The target was an Fe2OG dioxygenase domain-containing protein from bacteria.

Target sequence: MLEEEALYEYADPMSSINIHYARTGQELGWHFDNSSFAITLMIQEAEQGGVFEYISDMRNSAQGDMNYAGVERVLKGEVAAKQLSMPAGTLVMFRGRDAIHRVTPNEGETTRLLVVLAYNSQPGIALEPEAMKTFYGRIA

Starting nanobody, numbered sequentially along the chain: EVKLVESGGGLVQPGGSLRLSCAASGSISGYFAMGWYRQTPGKQRDLVADIFSSGSTRYGDSVKGRFTISRDNTKNTVYLQMNSLKPEDTAVYYCYGKDDNFLRYWGQGTQVTVSS

In silico complex, binder last:
């Protein structure tokens, strides 16, 4: 749950609710979010794989410090990332604009299901639908 | 309005070669990475190859050593040279790009068929 009192009510153009799913063999590659933060609720964990991995403070996009060299090293597998355990019912607030993150391939038969609520802390910032499209597919 | 346009797909015999091209157009000034994914029916898209603005490259395990990606940054165009093609390389090949804000763009896809 968001704890910020100053969070503006984001209508459809400023926020979105999406269900992310990953069937066997599906993954979500390394990326940053376009939103200020997201609240996620794990509905159904993969039995094997499907691990959320991340590196905090990878860049400072607000100050134009994009750290392209560091991002390249992550994408090439040259940097160790942290893993986050997300059993069903886990609620996480994640500031993914400057933390690079991914979900590893689902290696089991159980579909990974996650509800994602993406928010911006400033009025007028719209979430781009393409930022929510993934190799996992999208359920509107 | 960013568009990615693939070309160069087609039918080829096993052991043959093809060269795919992907040109990016629109108002975007640069890409952090451009590359190729492929998809066979009933499966998700898999990374084939990509190339970063630095010139550094990645390859999927099944194509490493046989495929070569290159990039013309002045035209925002990426090329995929595919050699020693195998029937398992048969797929729709999708160009993609990641811009400097990490937004992803996809092309329409081009069919590559390797038939004995």
């Amino acid at each position: 749950m968001l704890e910020e009192e100053a969070l503006y009510e984001y209508a459809d153009p400023m926020s979105s609710i999406n269900i992310h799913y990953a069937r066997t063999g599906q993954e979500l590659g390394w990326h940053f979010d376009n939103s200020s933060f997201a609240i996620t609720l794990m509905i159904q964990e993969a039995e094997q794989g499907g691990v959320f991995e991340y590196i905090s403070d990878m860049r400072n996009s607000a100050q134009g410090d994009m750290n392209y060299a560091g991002v390249e090293r992550v994408l090439k597998g040259e940097v160790a990332a942290k893993q986050l355990s997300m059993p069903a019912g886990t609620l996480v607030m994640f500031r993914g604009r400057d933390a690079i993150h991914r979900v590893t391939p689902n290696e089991g038969e159980t579909t990974r299901l996650l509800v994602v609520l993406a928010y911006n802390s400033q009025p007028g910032i719209a979430l781009e639908p393409e930022a929510m499209k993934t190799f996992y597919g999208r359920i509107a | 309005e960013v568009k990615l346009v693939e070309s160069g797909g087609g039918l080829v015999q096993p052991g043959g070669s093809l060269r795919l091209s992907c040109a990016a157009s629109g108002s975007i000034s640069g890409y952090f990475a451009m590359g190729w994914y492929r998809q066979t029916p009933g499966k998700q898209r898999d990374l084939v190859a990509d190339i970063f603005s630095s010139g550094s490259t990645r390859y999927g395990d099944s194509v490493k050593g046989r495929f070569t990606i290159s990039r013309d940054n002045t035209k925002n165009t990426v090329y995929l040279q595919m050699n020693s093609l195998k029937p398992e390389d048969t797929a729709v090949y999708y160009c993609y790009g990641k811009d400097d804000n990490f937004l992803r763009y996809w092309g329409q896809g081009t069919q590559v068929t390797v038939s004995s």

All structures and binding effects described here were computed, and none was measured experimentally.

The first mutant carried A33V in CDR1. Ala33 had no assignable contacts, because the starting nanobody could not be placed reliably on the target. Predicted affinity was higher, and the mutant became the baseline. Val33 made no lasting contact with the target, so any benefit was probably indirect, perhaps through support of the neighbouring loops.

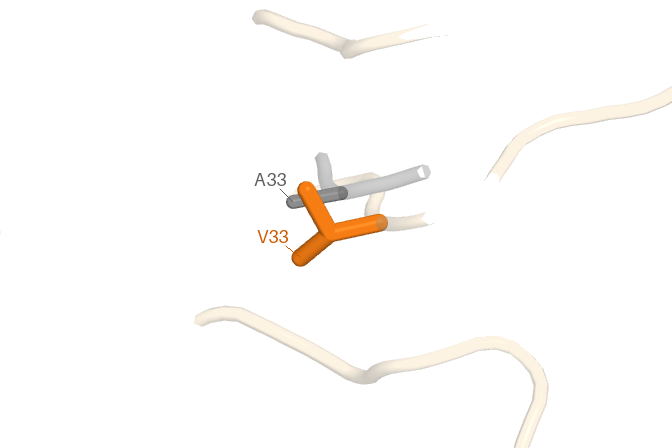
Close-up of A33V, with the old side chain gray and the new one orange; target residues, blue in other close-ups, are too distant to appear. Each close-up shows one of several predicted models, with close polar atoms joined by dashes; only those that persist from model to model count as bonds in the text.

In CDR2, S54L replaced a serine that hydrogen-bonded to target Glu72. The result was lower predicted affinity. Leu54 lay against target Tyr68 and Ala69, and the nanobody shifted, rearranging its CDR3 contacts. The new packing apparently did not repay the cost of a bulkier side chain with no hydroxyl.

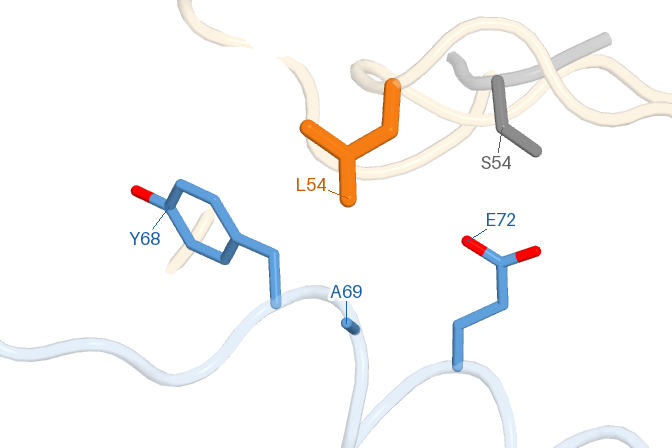
S54L with target Tyr68, Ala69 and Glu72.

F32K changed the binder's Phe32, a CDR1 residue that rested on target Tyr68, Val71, Glu72 and Leu75. Predicted affinity was far lower. No reliable binding arrangement emerged, suggesting that charged lysine suited this largely nonpolar helical surface poorly, despite the nearby glutamate.

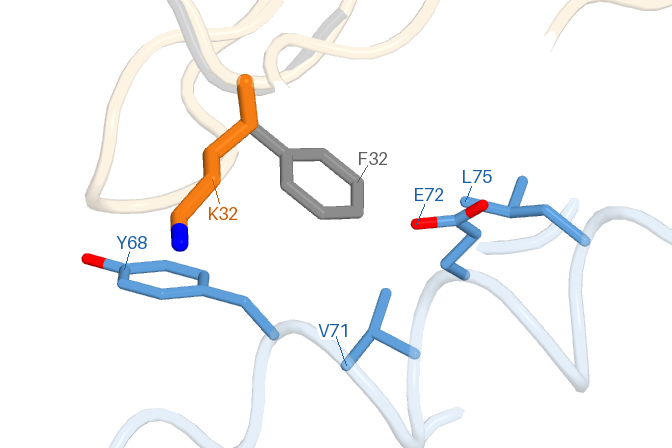
F32K laid onto the baseline pose, with target Tyr68, Val71, Glu72 and Leu75.

The next mutant combined F52H and S54M in CDR2. Phe52 had packed against target Glu72, Leu75 and Lys76, while Ser54 had bonded to Glu72. This pair gave much lower predicted affinity, and the complex could not be modelled with confidence. A smaller, more polar ring or the loss of the serine hydroxyl could each have contributed.

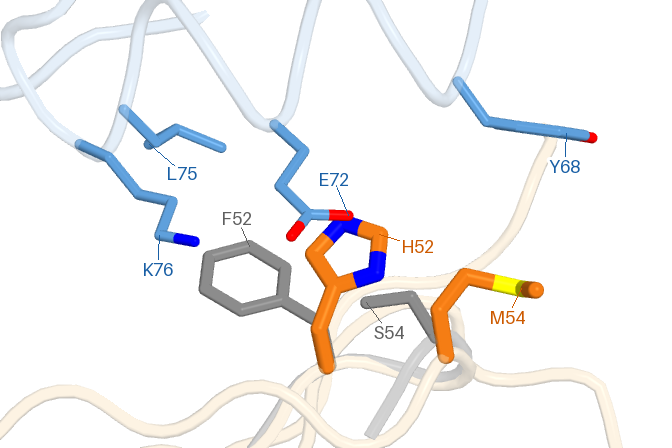
F52H and S54M laid onto the baseline pose, with target Tyr68, Glu72, Leu75 and Lys76.

F102Y added a hydroxyl to a CDR3 ring that touched target His31, Phe32, Val71 and Leu75. Predicted affinity was higher, and the change joined A33V in the baseline. In a shifted pose, Tyr102 kept all of those partners except His31. Binder Asn101 now lay against target Phe32, with a hydrogen bond between their backbones, and the backbone of binder Asp100 switched its bond from target Tyr68 to Arg59. The binder's own Phe32 lost touch with Val71 and Glu72. Since the added hydroxyl showed no hydrogen bond to the target, the gain may have come from this reseating of CDR3.

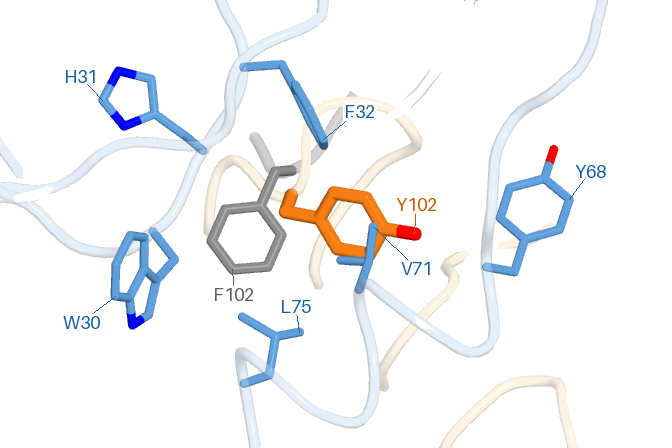
F102Y, with the old binder laid onto the new pose, among target Trp30, His31, Phe32, Tyr68, Val71 and Leu75.

S54T added a methyl group to the serine that bonded to target Glu72. The mutant had lower predicted affinity than the baseline. Thr54 preserved the hydrogen bond, so the contacts did not explain the loss; the position may simply have favored a smaller side chain.

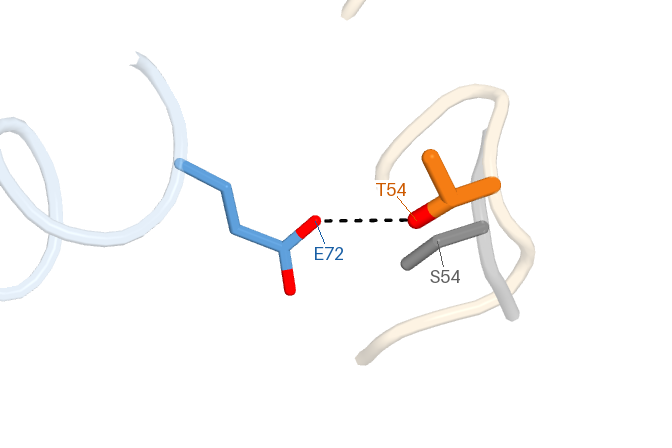
S54T beside target Glu72.

F32P in CDR1 came together with R104T in CDR3. By now the binder's Phe32 touched only target Tyr68, and Arg104 had no steady partner. With both changes predicted affinity was higher, and both were carried forward. Pro32 still met Tyr68, and Thr104 made no lasting contact. The pose shifted, with binder Asp100 now packing against target Met66 and Tyr68 and hydrogen-bonding to the latter. Proline may have stiffened CDR1 usefully, but neither change could be credited separately.

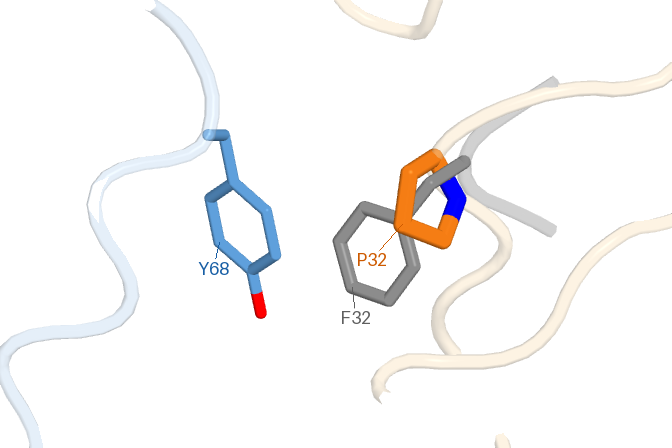
F32P beside target Tyr68.

F52Y and R58H both altered CDR2. Phe52 lay on target Glu72, Leu75 and Lys76, while Arg58 bonded to the Leu75 backbone and leaned on Lys76. Predicted affinity came out lower. Tyr52 retained the ring's contacts, but His58 had no steady partner, perhaps being too short to reach. Either change could have carried a cost.

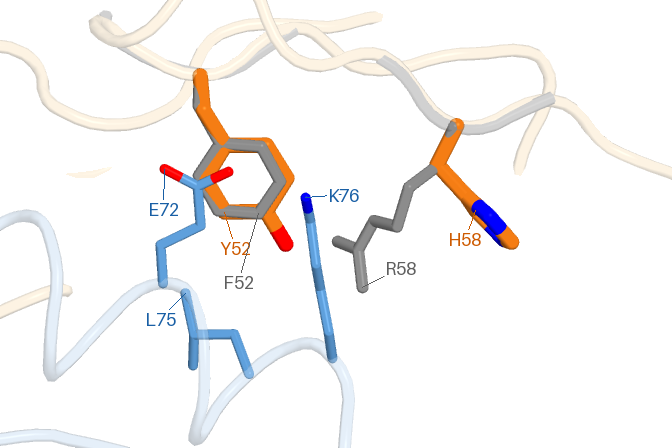
F52Y and R58H with target Glu72, Leu75 and Lys76.

Another mutant paired F52A, which removed the ring from that same helical patch, with L103F, which enlarged a CDR3 residue touching target His31. Its predicted affinity was far lower, and its placement was uncertain. Lost packing at position 52 was a plausible cause, although crowding at position 103 could not be excluded.

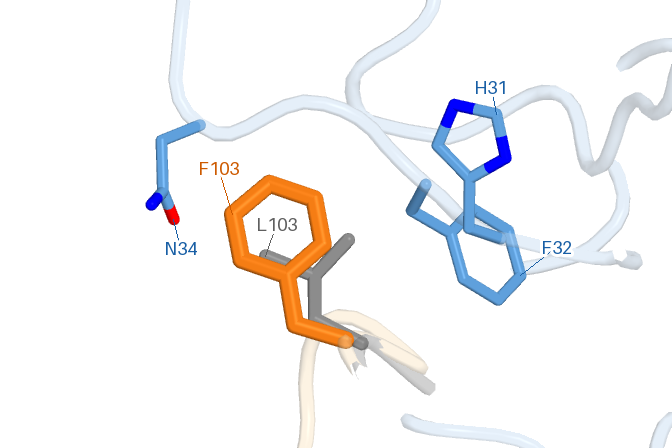
L103F laid onto the baseline pose, with target His31, Phe32 and Asn34.

F52R put arginine in place of the ring that met target Glu72, Leu75 and Lys76. Much lower predicted affinity followed, with no dependable model of the complex. Although arginine can pair with glutamate, it probably replaced the nonpolar packing poorly and may have been repelled by Lys76.

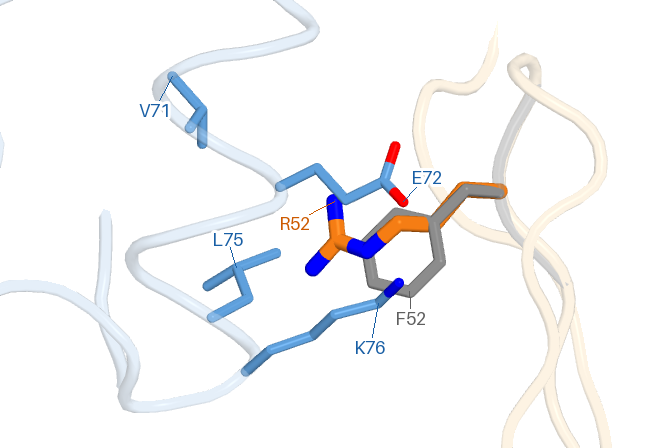
F52R laid onto the baseline pose, with target Val71, Glu72, Leu75 and Lys76.

Y102K replaced the tyrosine seated against target Phe32, Val71 and Leu75. Predicted affinity was far lower, and no trustworthy pose was found. These hydrophobic partners presumably offered little compensation for burying a charge and losing a broad ring.

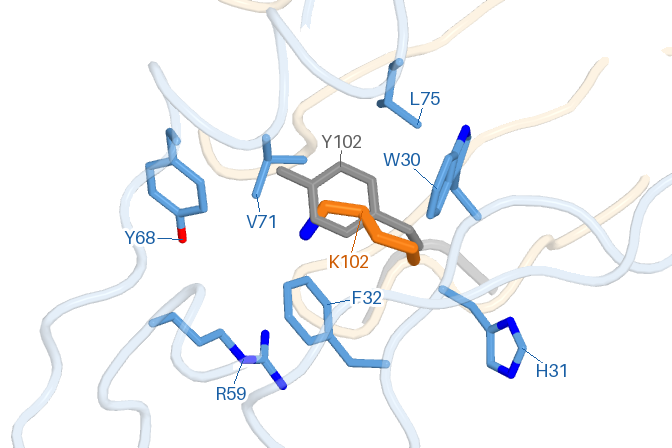
Y102K with target Trp30, His31, Phe32, Arg59, Tyr68, Val71 and Leu75.

F52Y was then made alone, adding a hydroxyl to the ring on target Glu72, Leu75 and Lys76. Predicted affinity was lower. Tyr52 touched the same residues, but binder Arg58 lost its hydrogen bond to the Leu75 backbone. The hydroxyl may have disturbed this neighbour, and the earlier double mutant's loss could not be blamed on R58H alone.

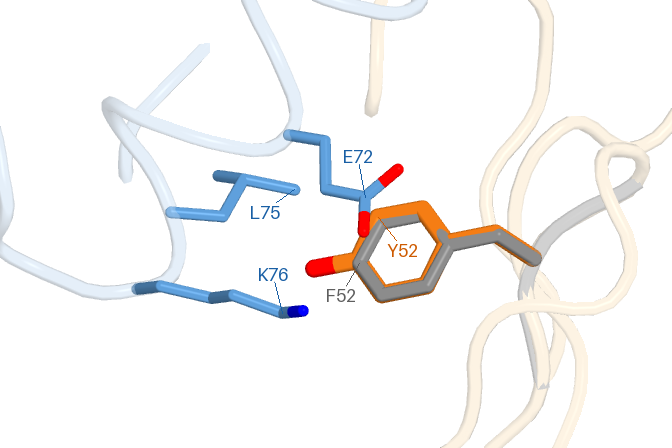
F52Y, with the old binder laid onto the new pose, beside target Glu72, Leu75 and Lys76.

F52G and D100G removed two side chains at once. Phe52 had covered its helical patch, while Asp100 had contacted target Met66 and Tyr68 and bonded through its backbone to Arg59. The mutant showed far lower predicted affinity. Gly52 made no steady contact, and Gly100 kept only the backbone bond. As the pose shifted, binder Ser54, Ser56 and Arg58 lost their hydrogen bonds to target Glu72, Lys76 and Leu75, respectively. One or both of the deleted side chains probably helped hold these polar groups in position.

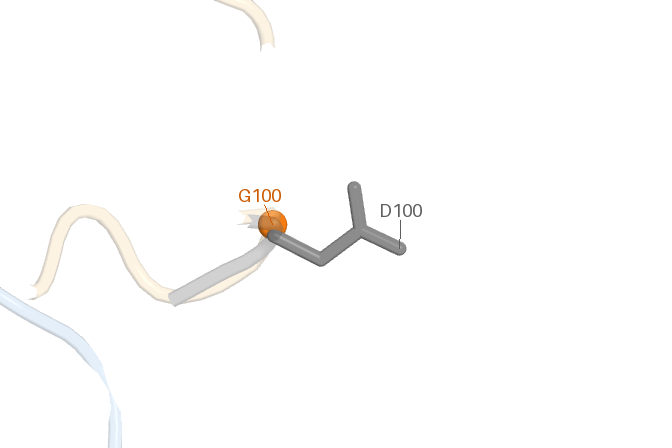
D100G, with the old binder laid onto the new pose and no target residue near enough to be drawn.

With Y102R, arginine replaced the ring that contacted target Phe32, Val71 and Leu75. Predicted affinity was much lower, and the nanobody could not be confidently positioned. As with lysine, a flexible, charged side chain seemed a poor match for this hydrophobic site.

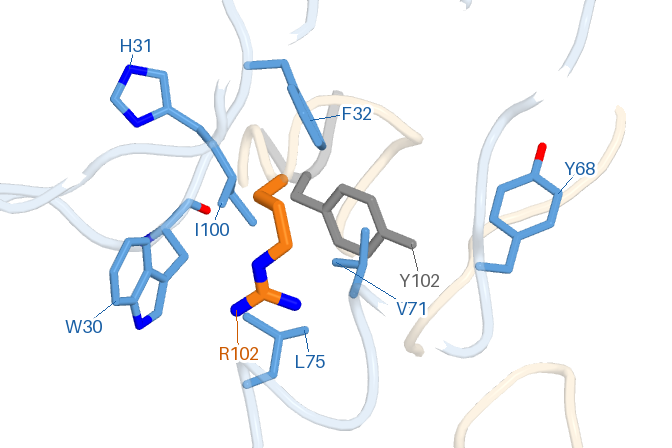
Y102R laid onto the baseline pose, with target residues including Trp30, His31, Phe32, Val71 and Leu75.

N101I and Y102G changed adjacent CDR3 residues. Asn101 had hydrogen-bonded to target Asn34 and Arg59, besides its packing and backbone bond with Phe32, and Tyr102 had rested on target Phe32, Val71 and Leu75. Together they gave far lower predicted affinity. Ile101 kept only the backbone bond, and Gly102 merely grazed target Trp30 and His31. In the shifted pose, binder Pro32 moved from target Tyr68 to Val71, and Asp100 also lost Tyr68. The missing amide and the missing ring may both have mattered.

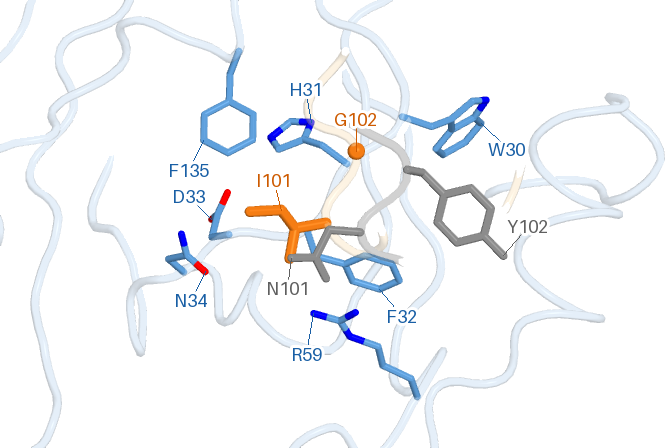
N101I and Y102G with target residues including Trp30, His31, Phe32, Asn34 and Arg59.

Y102S was combined with T104R, which restored the original arginine. Tyr102 had packed against target Phe32, Val71 and Leu75, whereas Thr104 had no steady contact. Predicted affinity was far lower. Ser102 only brushed target Trp30, His31, Val71 and Leu75, and Arg104 found no lasting partner. A hydroxyl without the ring probably left the site underfilled, though an effect of T104R could not be ruled out.

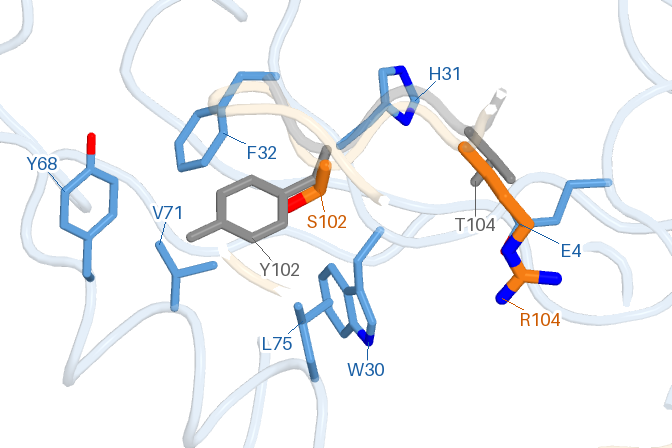
Y102S and T104R with target residues including Trp30, His31, Phe32, Val71 and Leu75.

The best design carried F32P, A33V, F102Y and R104T. It had a confidently modelled interface and far higher predicted affinity than the starting nanobody.

Final sequence: EVKLVESGGGLVQPGGSLRLSCAASGSISGYPVMGWYRQTPGKQRDLVADIFSSGSTRYGDSVKGRFTISRDNTKNTVYLQMNSLKPEDTAVYYCYGKDDNYLTYWGQGTQVTVSS

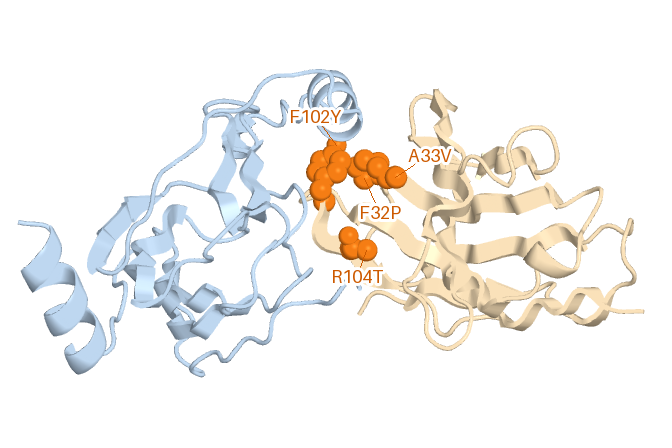
The whole final complex, with the target pale blue, the binder pale orange and the side chains that differ from the start as orange spheres.

The predictions favored a binder with two aromatic anchors: phenylalanine at position 52 against target Glu72, Leu75 and Lys76, and tyrosine at position 102 against target Phe32, Val71 and Leu75. Polar residues surrounded them. In CDR2, Ser54, Ser56 and Arg58 hydrogen-bonded to the target helix, and in CDR3, Asp100 and Asn101 bonded to target Tyr68, Arg59, Asn34 and the Phe32 backbone. Of these, only Ser54 was tested alone. Valine was preferred at binder position 33, and Pro32 and Thr104 were favored as a pair.

The models argued against small or positively charged residues at either anchor, lysine at position 32, and the larger replacements tried for Ser54. Even a single hydroxyl depended on its setting: tyrosine gave higher predicted affinity than phenylalanine at position 102, but lower at position 52.